# Side-chain substitutions in a minibinder against a DUF3558 domain

This site asks a binder to cover two kinds of surface at once. One is a strand face where polar side chains, which need hydrogen-bond partners when buried, lie among nonpolar ones. The other is a short helix of methionine, alanine and aspartate with an acidic loop nearby. The target is a DUF3558 domain-containing protein from Pseudonocardiaceae, and a 72-residue minibinder meets it with its second and third helices. All structures and binding outcomes here are computer predictions, not measurements.

Target sequence: MDGRLRRTAPLAALVAGVFLLSACGGGDAASEETSKRLPEGNDACELLEQGAAATALGVSDVEVTPSGFQCDFRAVDGFAGANVIRGQAMDAMATGEEVDLEGTPGTRLEGAGESSCGVGVTLDPDDEAQQFAVIANSDTSDDAKDPCTLSDDVAQAVLNGLPE

Starting binder: SKLVEALKELLRIAKEMGPKISPEIVQEEFITLFLALLKEIKNAKKNKKELKKQAVSLAVDYQWYQHPAYRR

Predicted starting complex, target first:
Amino acid sequence: MDGRLRRTAPLAALVAGVFLLSACGGGDAASEETSKRLPEGNDACELLEQGAAATALGVSDVEVTPSGFQCDFRAVDGFAGANVIRGQAMDAMATGEEVDLEGTPGTRLEGAGESSCGVGVTLDPDDEAQQFAVIANSDTSDDAKDPCTLSDDVAQAVLNGLPE
Amino acid sequence: SKLVEALKELLRIAKEMGPKISPEIVQEEFITLFLALLKEIKNAKKNKKELKKQAVSLAVDYQWYQHPAYRR
């Protein structure tokens, strides 16, 4: 019966010490950050597949409109949409509070207006190409997702698709 | 900011000209000025937060320009 050393019941004393002192502010990034990187190039439409965009926006389908370092994902039926922007100095627009994207830190973009919201993500502070932003707008219905939820969900979809 | 005013004027002219101006030309000019604006913001010592909000607002305005159905 004692061959099962996988039980951790007798370690209460060590757990107590670790529990009180392991809350290190500087180390939280290790569990929340990722080694994810944007693929090479300037094409923002490569960052998010059409189906993933539709799912993140909570719509059945989207129209994809490429514009170089920007890519627009727009509901075919309705008004909701998101613009994914990549590269160069996107952190210059980051003005607001930290946003948690399931462990990846983002920053709120202020100034988008009442029906829109944005989030910026810096994957590597030493590489300007390793940044993206999402600016989303809500539909007009009473059940419309909040535009900040939309921008954050689309940013999360981008992150989920990146290779590590 | 001169760059903010230039970007506003670019989008105003682009809307006024409609099909008379190439969307690709507007895109090239917008990208050039917008990246310059982002550099201005990174170096700004005053009004940095307001300039950041203006940059976000301009990105939203350009998004609407790309989709004329939403400009009306």

Each mutant is built on the running best and compared with it. Substitutions are always in the binder, and target residues are identified as such.

## 1. Lys42 to Leu and Gln66 to Tyr

With Lys42 changed to Leu and Gln66 to Tyr, predicted affinity decreases sharply. In the starting design, Lys42 on helix 2 rests against target Ala92 and pairs with target Glu128, while Gln66 on helix 3 hydrogen-bonds to target Ser67. Leucine cannot form the salt bridge, and tyrosine needs more room than glutamine. The mutant cannot be placed reliably, and either substitution could be responsible.

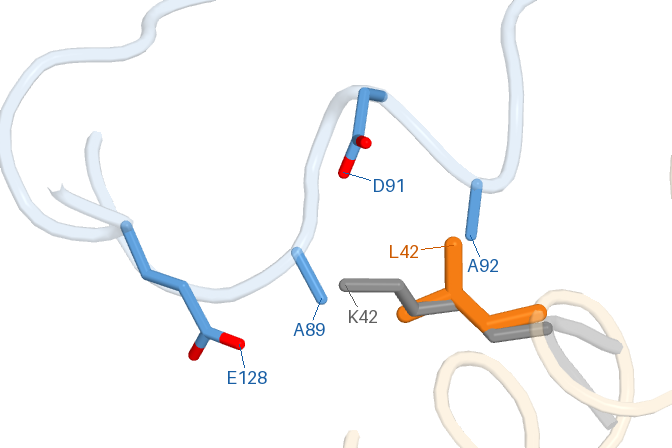
Lys42 to Leu, overlaid on the earlier pose near target Asp91, Ala92 and Glu128, with the old side chain gray, the new one orange and target residues blue. These views use one predicted model apiece and draw its polar contacts as dashes; the text goes by what most predictions agree on, which may be fewer bonds.

## 2. Ile31 to Asn

Changing Ile31 to Asn brings a large increase in predicted affinity. On helix 2, isoleucine offers only a nonpolar contact with target Phe69. Asparagine keeps that contact and adds hydrogen bonds to target Gln70 and the backbone of target Ser67, while binder Phe34 also reaches the Phe69 ring. The amide probably satisfies polar groups that isoleucine cannot. This mutant becomes the running best.

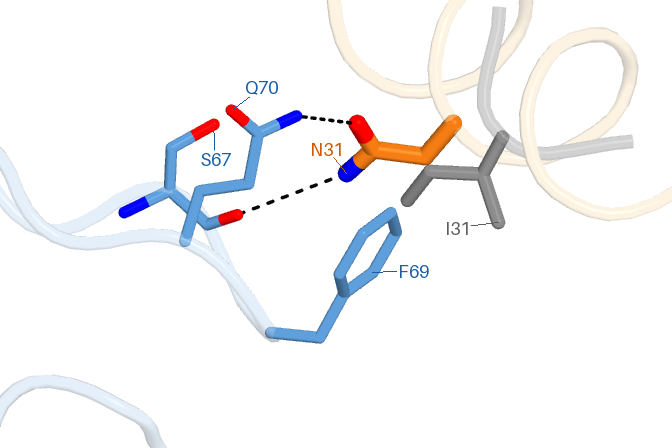
Ile31 to Asn, with target Ser67, Phe69 and Gln70.

## 3. Lys52 to Arg, Val56 to Glu and Tyr62 to His

Predicted affinity decreases steeply when Lys52 becomes Arg, Val56 becomes Glu and Tyr62 becomes His. All lie on helix 3. Lys52 donates a hydrogen bond to the backbone of target Ala94, Tyr62 bonds to target Ser67, and Val56 nestles between target Met93 and the target's Leu109 to Ala112 loop. No dependable pose emerges. A carboxylate in that mostly nonpolar niche, close to target Glu110, is a plausible cause, though it is not isolated here.

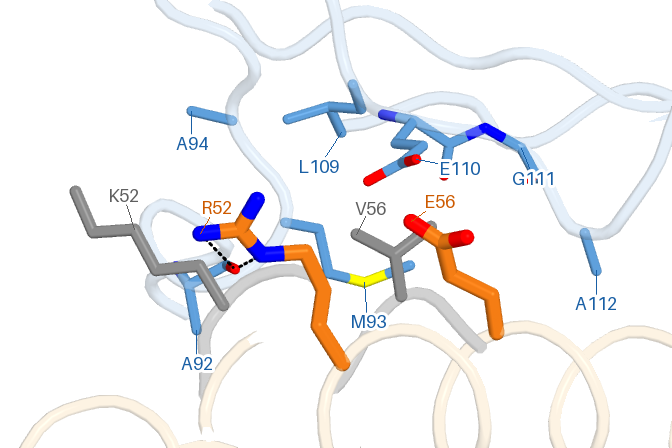
Val56 to Glu and Lys52 to Arg, with target Met93, Ala94, Glu110 and Ala112.

## 4. Asn31 to Gln

Lengthening Asn31 to Gln decreases predicted affinity. Glutamine still meets target Phe69 and bonds to the backbone of target Ser67, but the hydrogen bond to target Gln70 disappears. The extra methylene seems to put the amide out of register, so Asn31 stays.

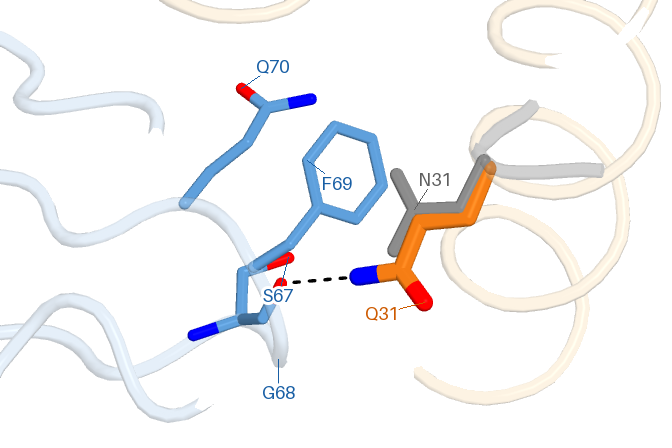
Asn31 to Gln, with target Ser67, Phe69 and Gln70.

## 5. Ala59 to Gln

Predicted affinity increases when Ala59 is replaced by Gln. From helix 3, alanine only grazes target Ile135. Glutamine lies against target Ile85 and Ile135 and hydrogen-bonds to target Gln70. Its aliphatic stem and polar tip appear to match this mixed strand surface, and Gln59 joins the running best.

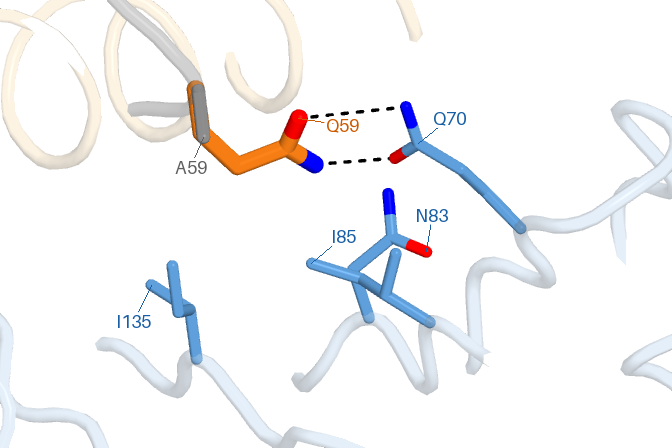
Ala59 to Gln, with target Gln70, Ile85 and Ile135.

## 6. His67 to Trp

The substitution of His67 to Trp causes a large decrease in predicted affinity. Late in helix 3, histidine sits against target Arg74 and Phe79. Tryptophan could in principle interact well with both, but the mutant has no well-defined binding pose. The larger ring may simply not fit.

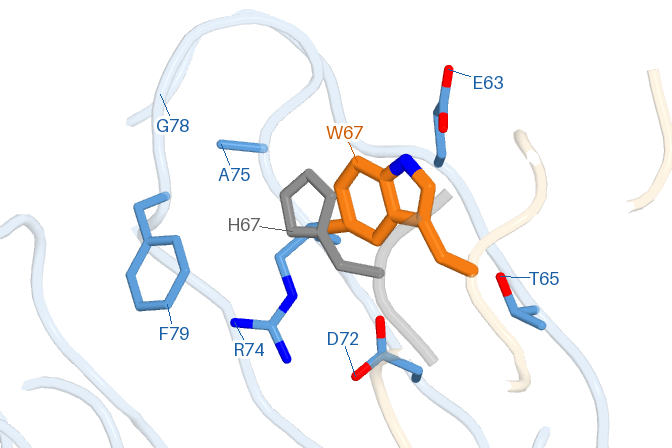
His67 to Trp, with target Asp72, Arg74 and Phe79.

## 7. Ala55 to Glu

Replacing Ala55 with Glu decreases predicted affinity greatly. This helix 3 alanine only brushes target Met93, yet the mutant cannot be positioned with confidence. Glutamate would probably force bulk and an unpaired charge against the methionine. Even a residue with little contact can leave little room for change.

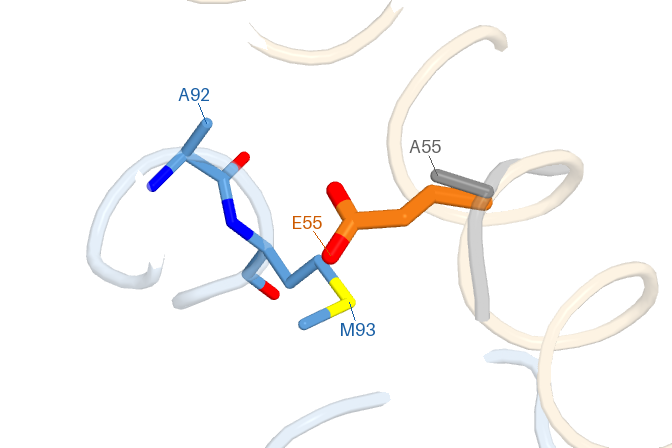
Ala55 to Glu, overlaid on the earlier pose beside target Ala92 and Met93.

## 8. Ile41 to Leu

For Ile41 to Leu, predicted affinity decreases. Both isomers touch target Ala92 from helix 2, and in the mutant binder Ala55 also settles against target Met93. These contacts do not explain the result, and Ile41 is retained.

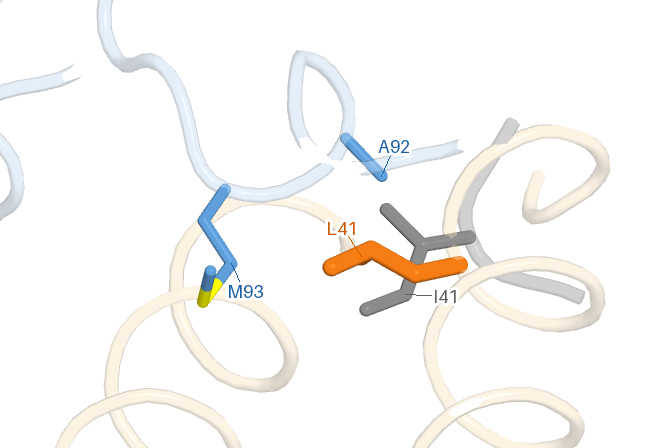
Ile41 to Leu, with target Ala92 and Met93.

## 9. Thr32 to Glu and Trp64 to Glu

Together, Thr32 to Glu and Trp64 to Glu increase predicted affinity. Position 32 on helix 2 has no persistent target contact in either form. Trp64 on helix 3 leans on target Asn137, a contact that glutamate gives up. The contacts offer no reason for the gain, and neither substitution can claim it alone. Both enter the running best.

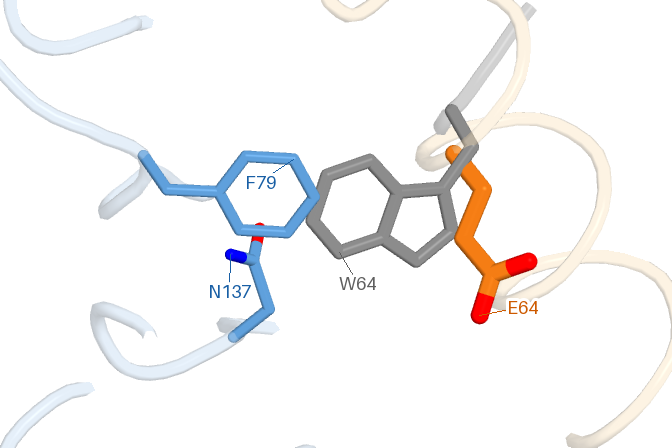
Trp64 to Glu, with target Phe79 and Asn137.

## 10. Gln63 to Tyr

A large decrease in predicted affinity follows the change of Gln63 to Tyr. On helix 3, glutamine lies against target Asn83 and Ile135 and bonds to the Ile135 backbone. Tyrosine instead meets target Asp72, Gly81 and Asn137 and bonds to the backbone of target Phe79. Binder Gln66 also loses its hydrogen bond to target Asn83. The new contacts apparently cannot replace the original amide network.

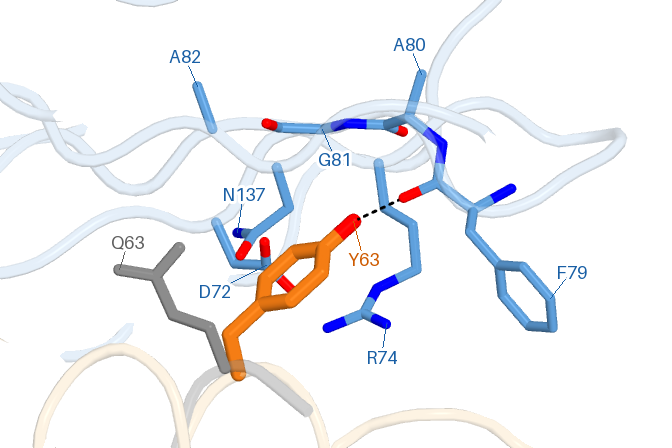
Gln63 to Tyr, with target Asp72, Phe79, Gly81 and Asn137.

## 11. Val56 to Ile and Gln59 to Glu

Combining Val56 to Ile with Gln59 to Glu decreases predicted affinity substantially. Isoleucine keeps contact with the target's Leu109 to Ala112 loop but loses target Met93. Glu59 preserves the glutamine's contacts and adds a hydrogen bond to target Asn83, while binder Lys39 leaves target Gln88. A poorer fit at 56, or the cost of burying a charge beside target Ile85 and Ile135, could outweigh the added bond.

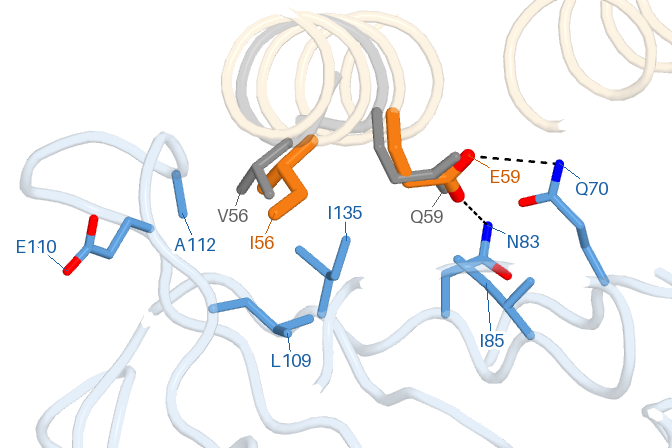
Val56 to Ile and Gln59 to Glu, with target Gln70, Asn83, Ile85, Glu110 and Ile135.

## 12. Glu29 to Lys, Tyr62 to Phe and Pro68 to Ala

With Glu29 changed to Lys, Tyr62 to Phe and Pro68 to Ala, predicted affinity increases. Positions 29 and 68 make no lasting target contact before or after. Tyr62 by now only skims target Ser67 and Gln70, whereas phenylalanine rests against the latter. Binder Tyr70 gains contact with target Thr65, and binder Arg71 bonds to the backbone of target Ala75. Removing proline may let the end of helix 3 settle, but the contributions cannot be separated. All three are carried forward.

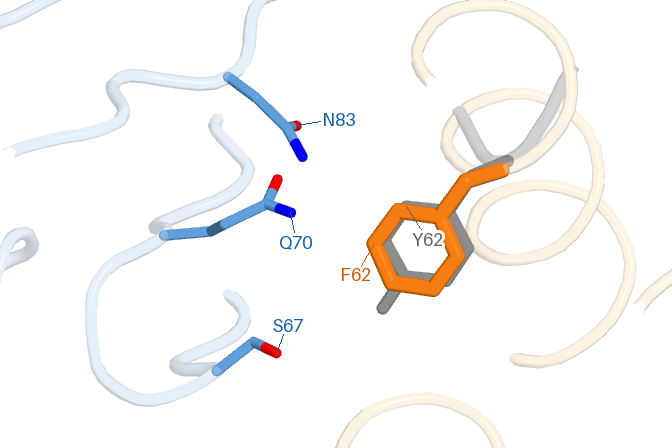
Tyr62 to Phe, with target Ser67, Gln70 and Asn83.

## 13. Lys53 to Glu, Gln66 to His and Tyr70 to Trp

The mutant carrying Lys53 to Glu, Gln66 to His and Tyr70 to Trp shows a large decrease in predicted affinity. Glu53 remains beside target Glu110, so a salt bridge gives way to likely repulsion. His66 loses the glutamine's contact with target Asp72 and its bond to target Asn83, and Trp70 parts from target Thr65. Binder Asn31 also loses its bond to the backbone of target Ser67. Any of these losses may contribute.

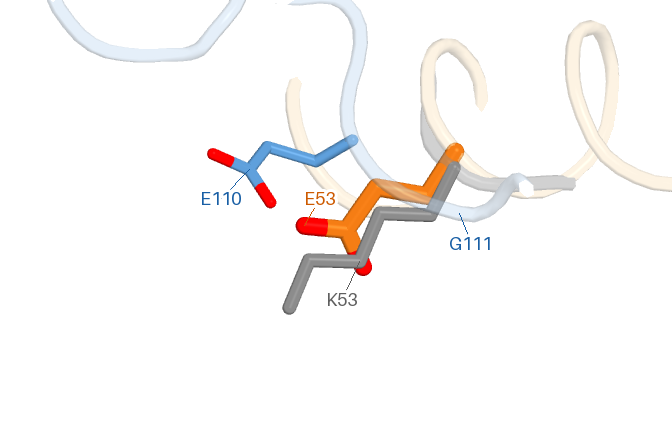
Lys53 to Glu, with target Glu110 and Gly111.

## 14. Val56 to Asn

Predicted affinity decreases sharply with Val56 to Asn. Valine bridges target Met93 and target Glu110, Gly111 and Ala112, whereas the asparagine mutant yields no trustworthy pose. The residues are similar in size, so polarity is the likely problem. Along with the Glu and Ile mutants, which carry other substitutions too, this suggests a niche for a small nonpolar side chain.

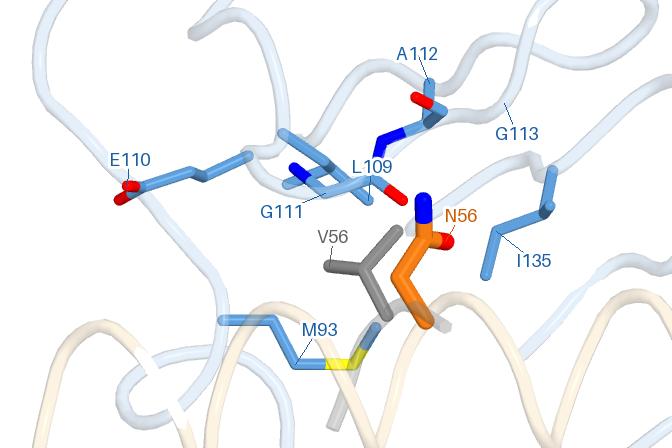
Val56 to Asn, with target Met93, Glu110, Gly111 and Ala112.

## 15. Gln66 to Met and Ala69 to Ser

Changing Gln66 to Met and Ala69 to Ser decreases predicted affinity. Methionine loses target Asp72 and Asn83, and binder Phe62 loses target Gln70. Position 69 on helix 3 stays clear of the target throughout. The missing amide is the likelier cause, consistent with the Tyr66 and His66 mutants, although position 66 is never changed alone.

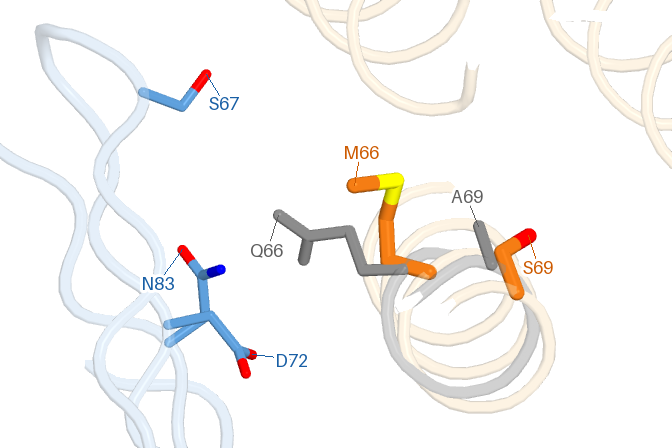
Gln66 to Met and Ala69 to Ser, with target Ser67, Asp72 and Asn83.

## 16. Asn31 to Gln and Gln59 to Met

Pairing Asn31 to Gln with Gln59 to Met produces a large decrease in predicted affinity. Gln31 keeps target Phe69 but forms no hydrogen bond to target Ser67 or Gln70. Met59 covers target Phe69, Ile85 and Ile135, yet it too cannot bond to target Gln70. Gln31 is already unfavorable alone in mutant 4, and leaving target Gln70 without either partner may compound the cost.

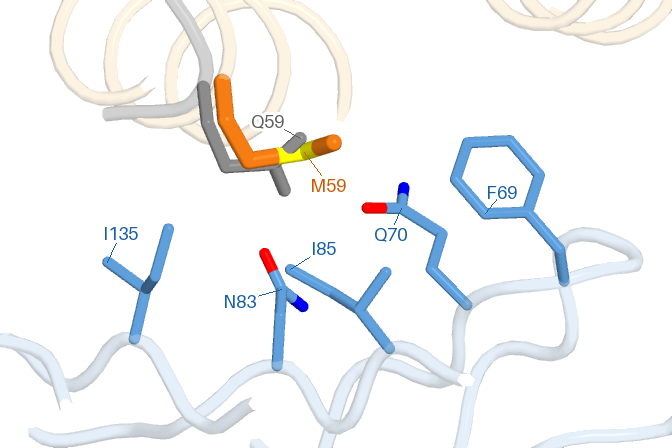
Gln59 to Met, with target Phe69, Gln70, Ile85 and Ile135.

## 17. Lys49 to Pro

Lys49 to Pro leaves predicted affinity essentially unchanged. This helix 3 lysine has only marginal contact with target Thr95 and Glu110, and proline has no sustained contact. Binder Lys52 loses its bond to the backbone of target Ala94, while binder Lys42 lies closer against target Asp91. The position appears peripheral, and the running best keeps Lys49.

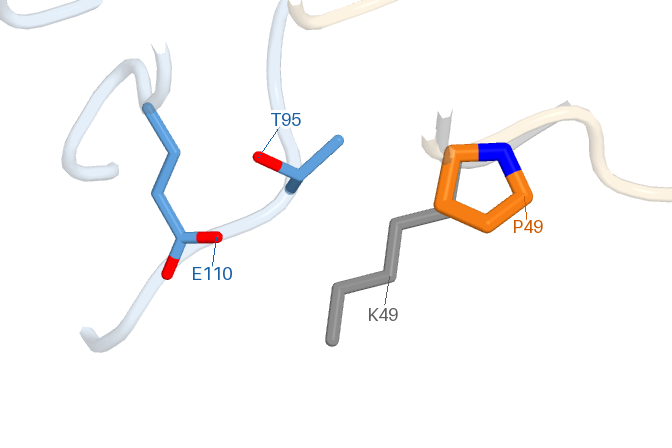
Lys49 to Pro, with target Thr95 and Glu110.

## The final design and the target's preferences

The best design overall is mutant 12, with a confidently modelled interface and far higher predicted affinity than the start. It carries Glu29 to Lys, Ile31 to Asn, Thr32 to Glu, Ala59 to Gln, Tyr62 to Phe, Trp64 to Glu and Pro68 to Ala.

Final binder: SKLVEALKELLRIAKEMGPKISPEIVQEKFNELFLALLKEIKNAKKNKKELKKQAVSLQVDFQEYQHAAYRR

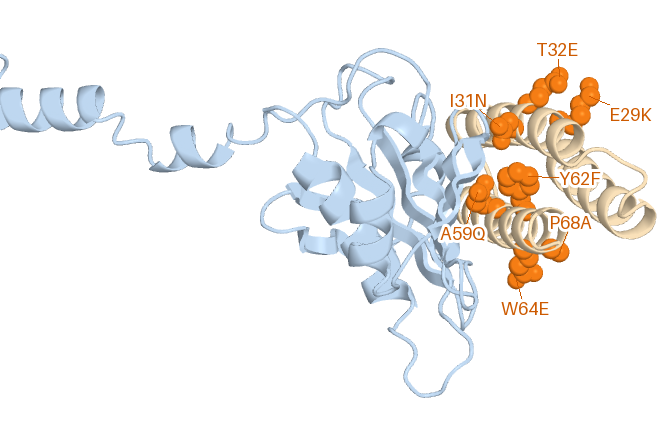
The final complex, with the target pale blue, the binder pale orange and side chains that differ from the start as orange spheres.

On the strand face, the predictions favor neutral amides of the right length. Binder Asn31 and Gln59, each supported by a single substitution, both bond to target Gln70 while covering nearby nonpolar residues. Binder Gln63 bonds to the backbone of target Ile135, and binder Gln66, on less direct evidence, pairs usefully with target Asn83.

Around target Ala92 and Met93, the predictions favor compact nonpolar side chains: binder Ile41, Ala55 and Val56, alongside the untested Phe34 and Leu38. Binder Lys42 and Lys53 supply positive charge opposite target Asp91 and Glu110, though neither is tested alone.

The clearest things to avoid are charge or polarity at binder positions 55 and 56, a longer amide at 31, and larger aromatic rings at 63 and 67.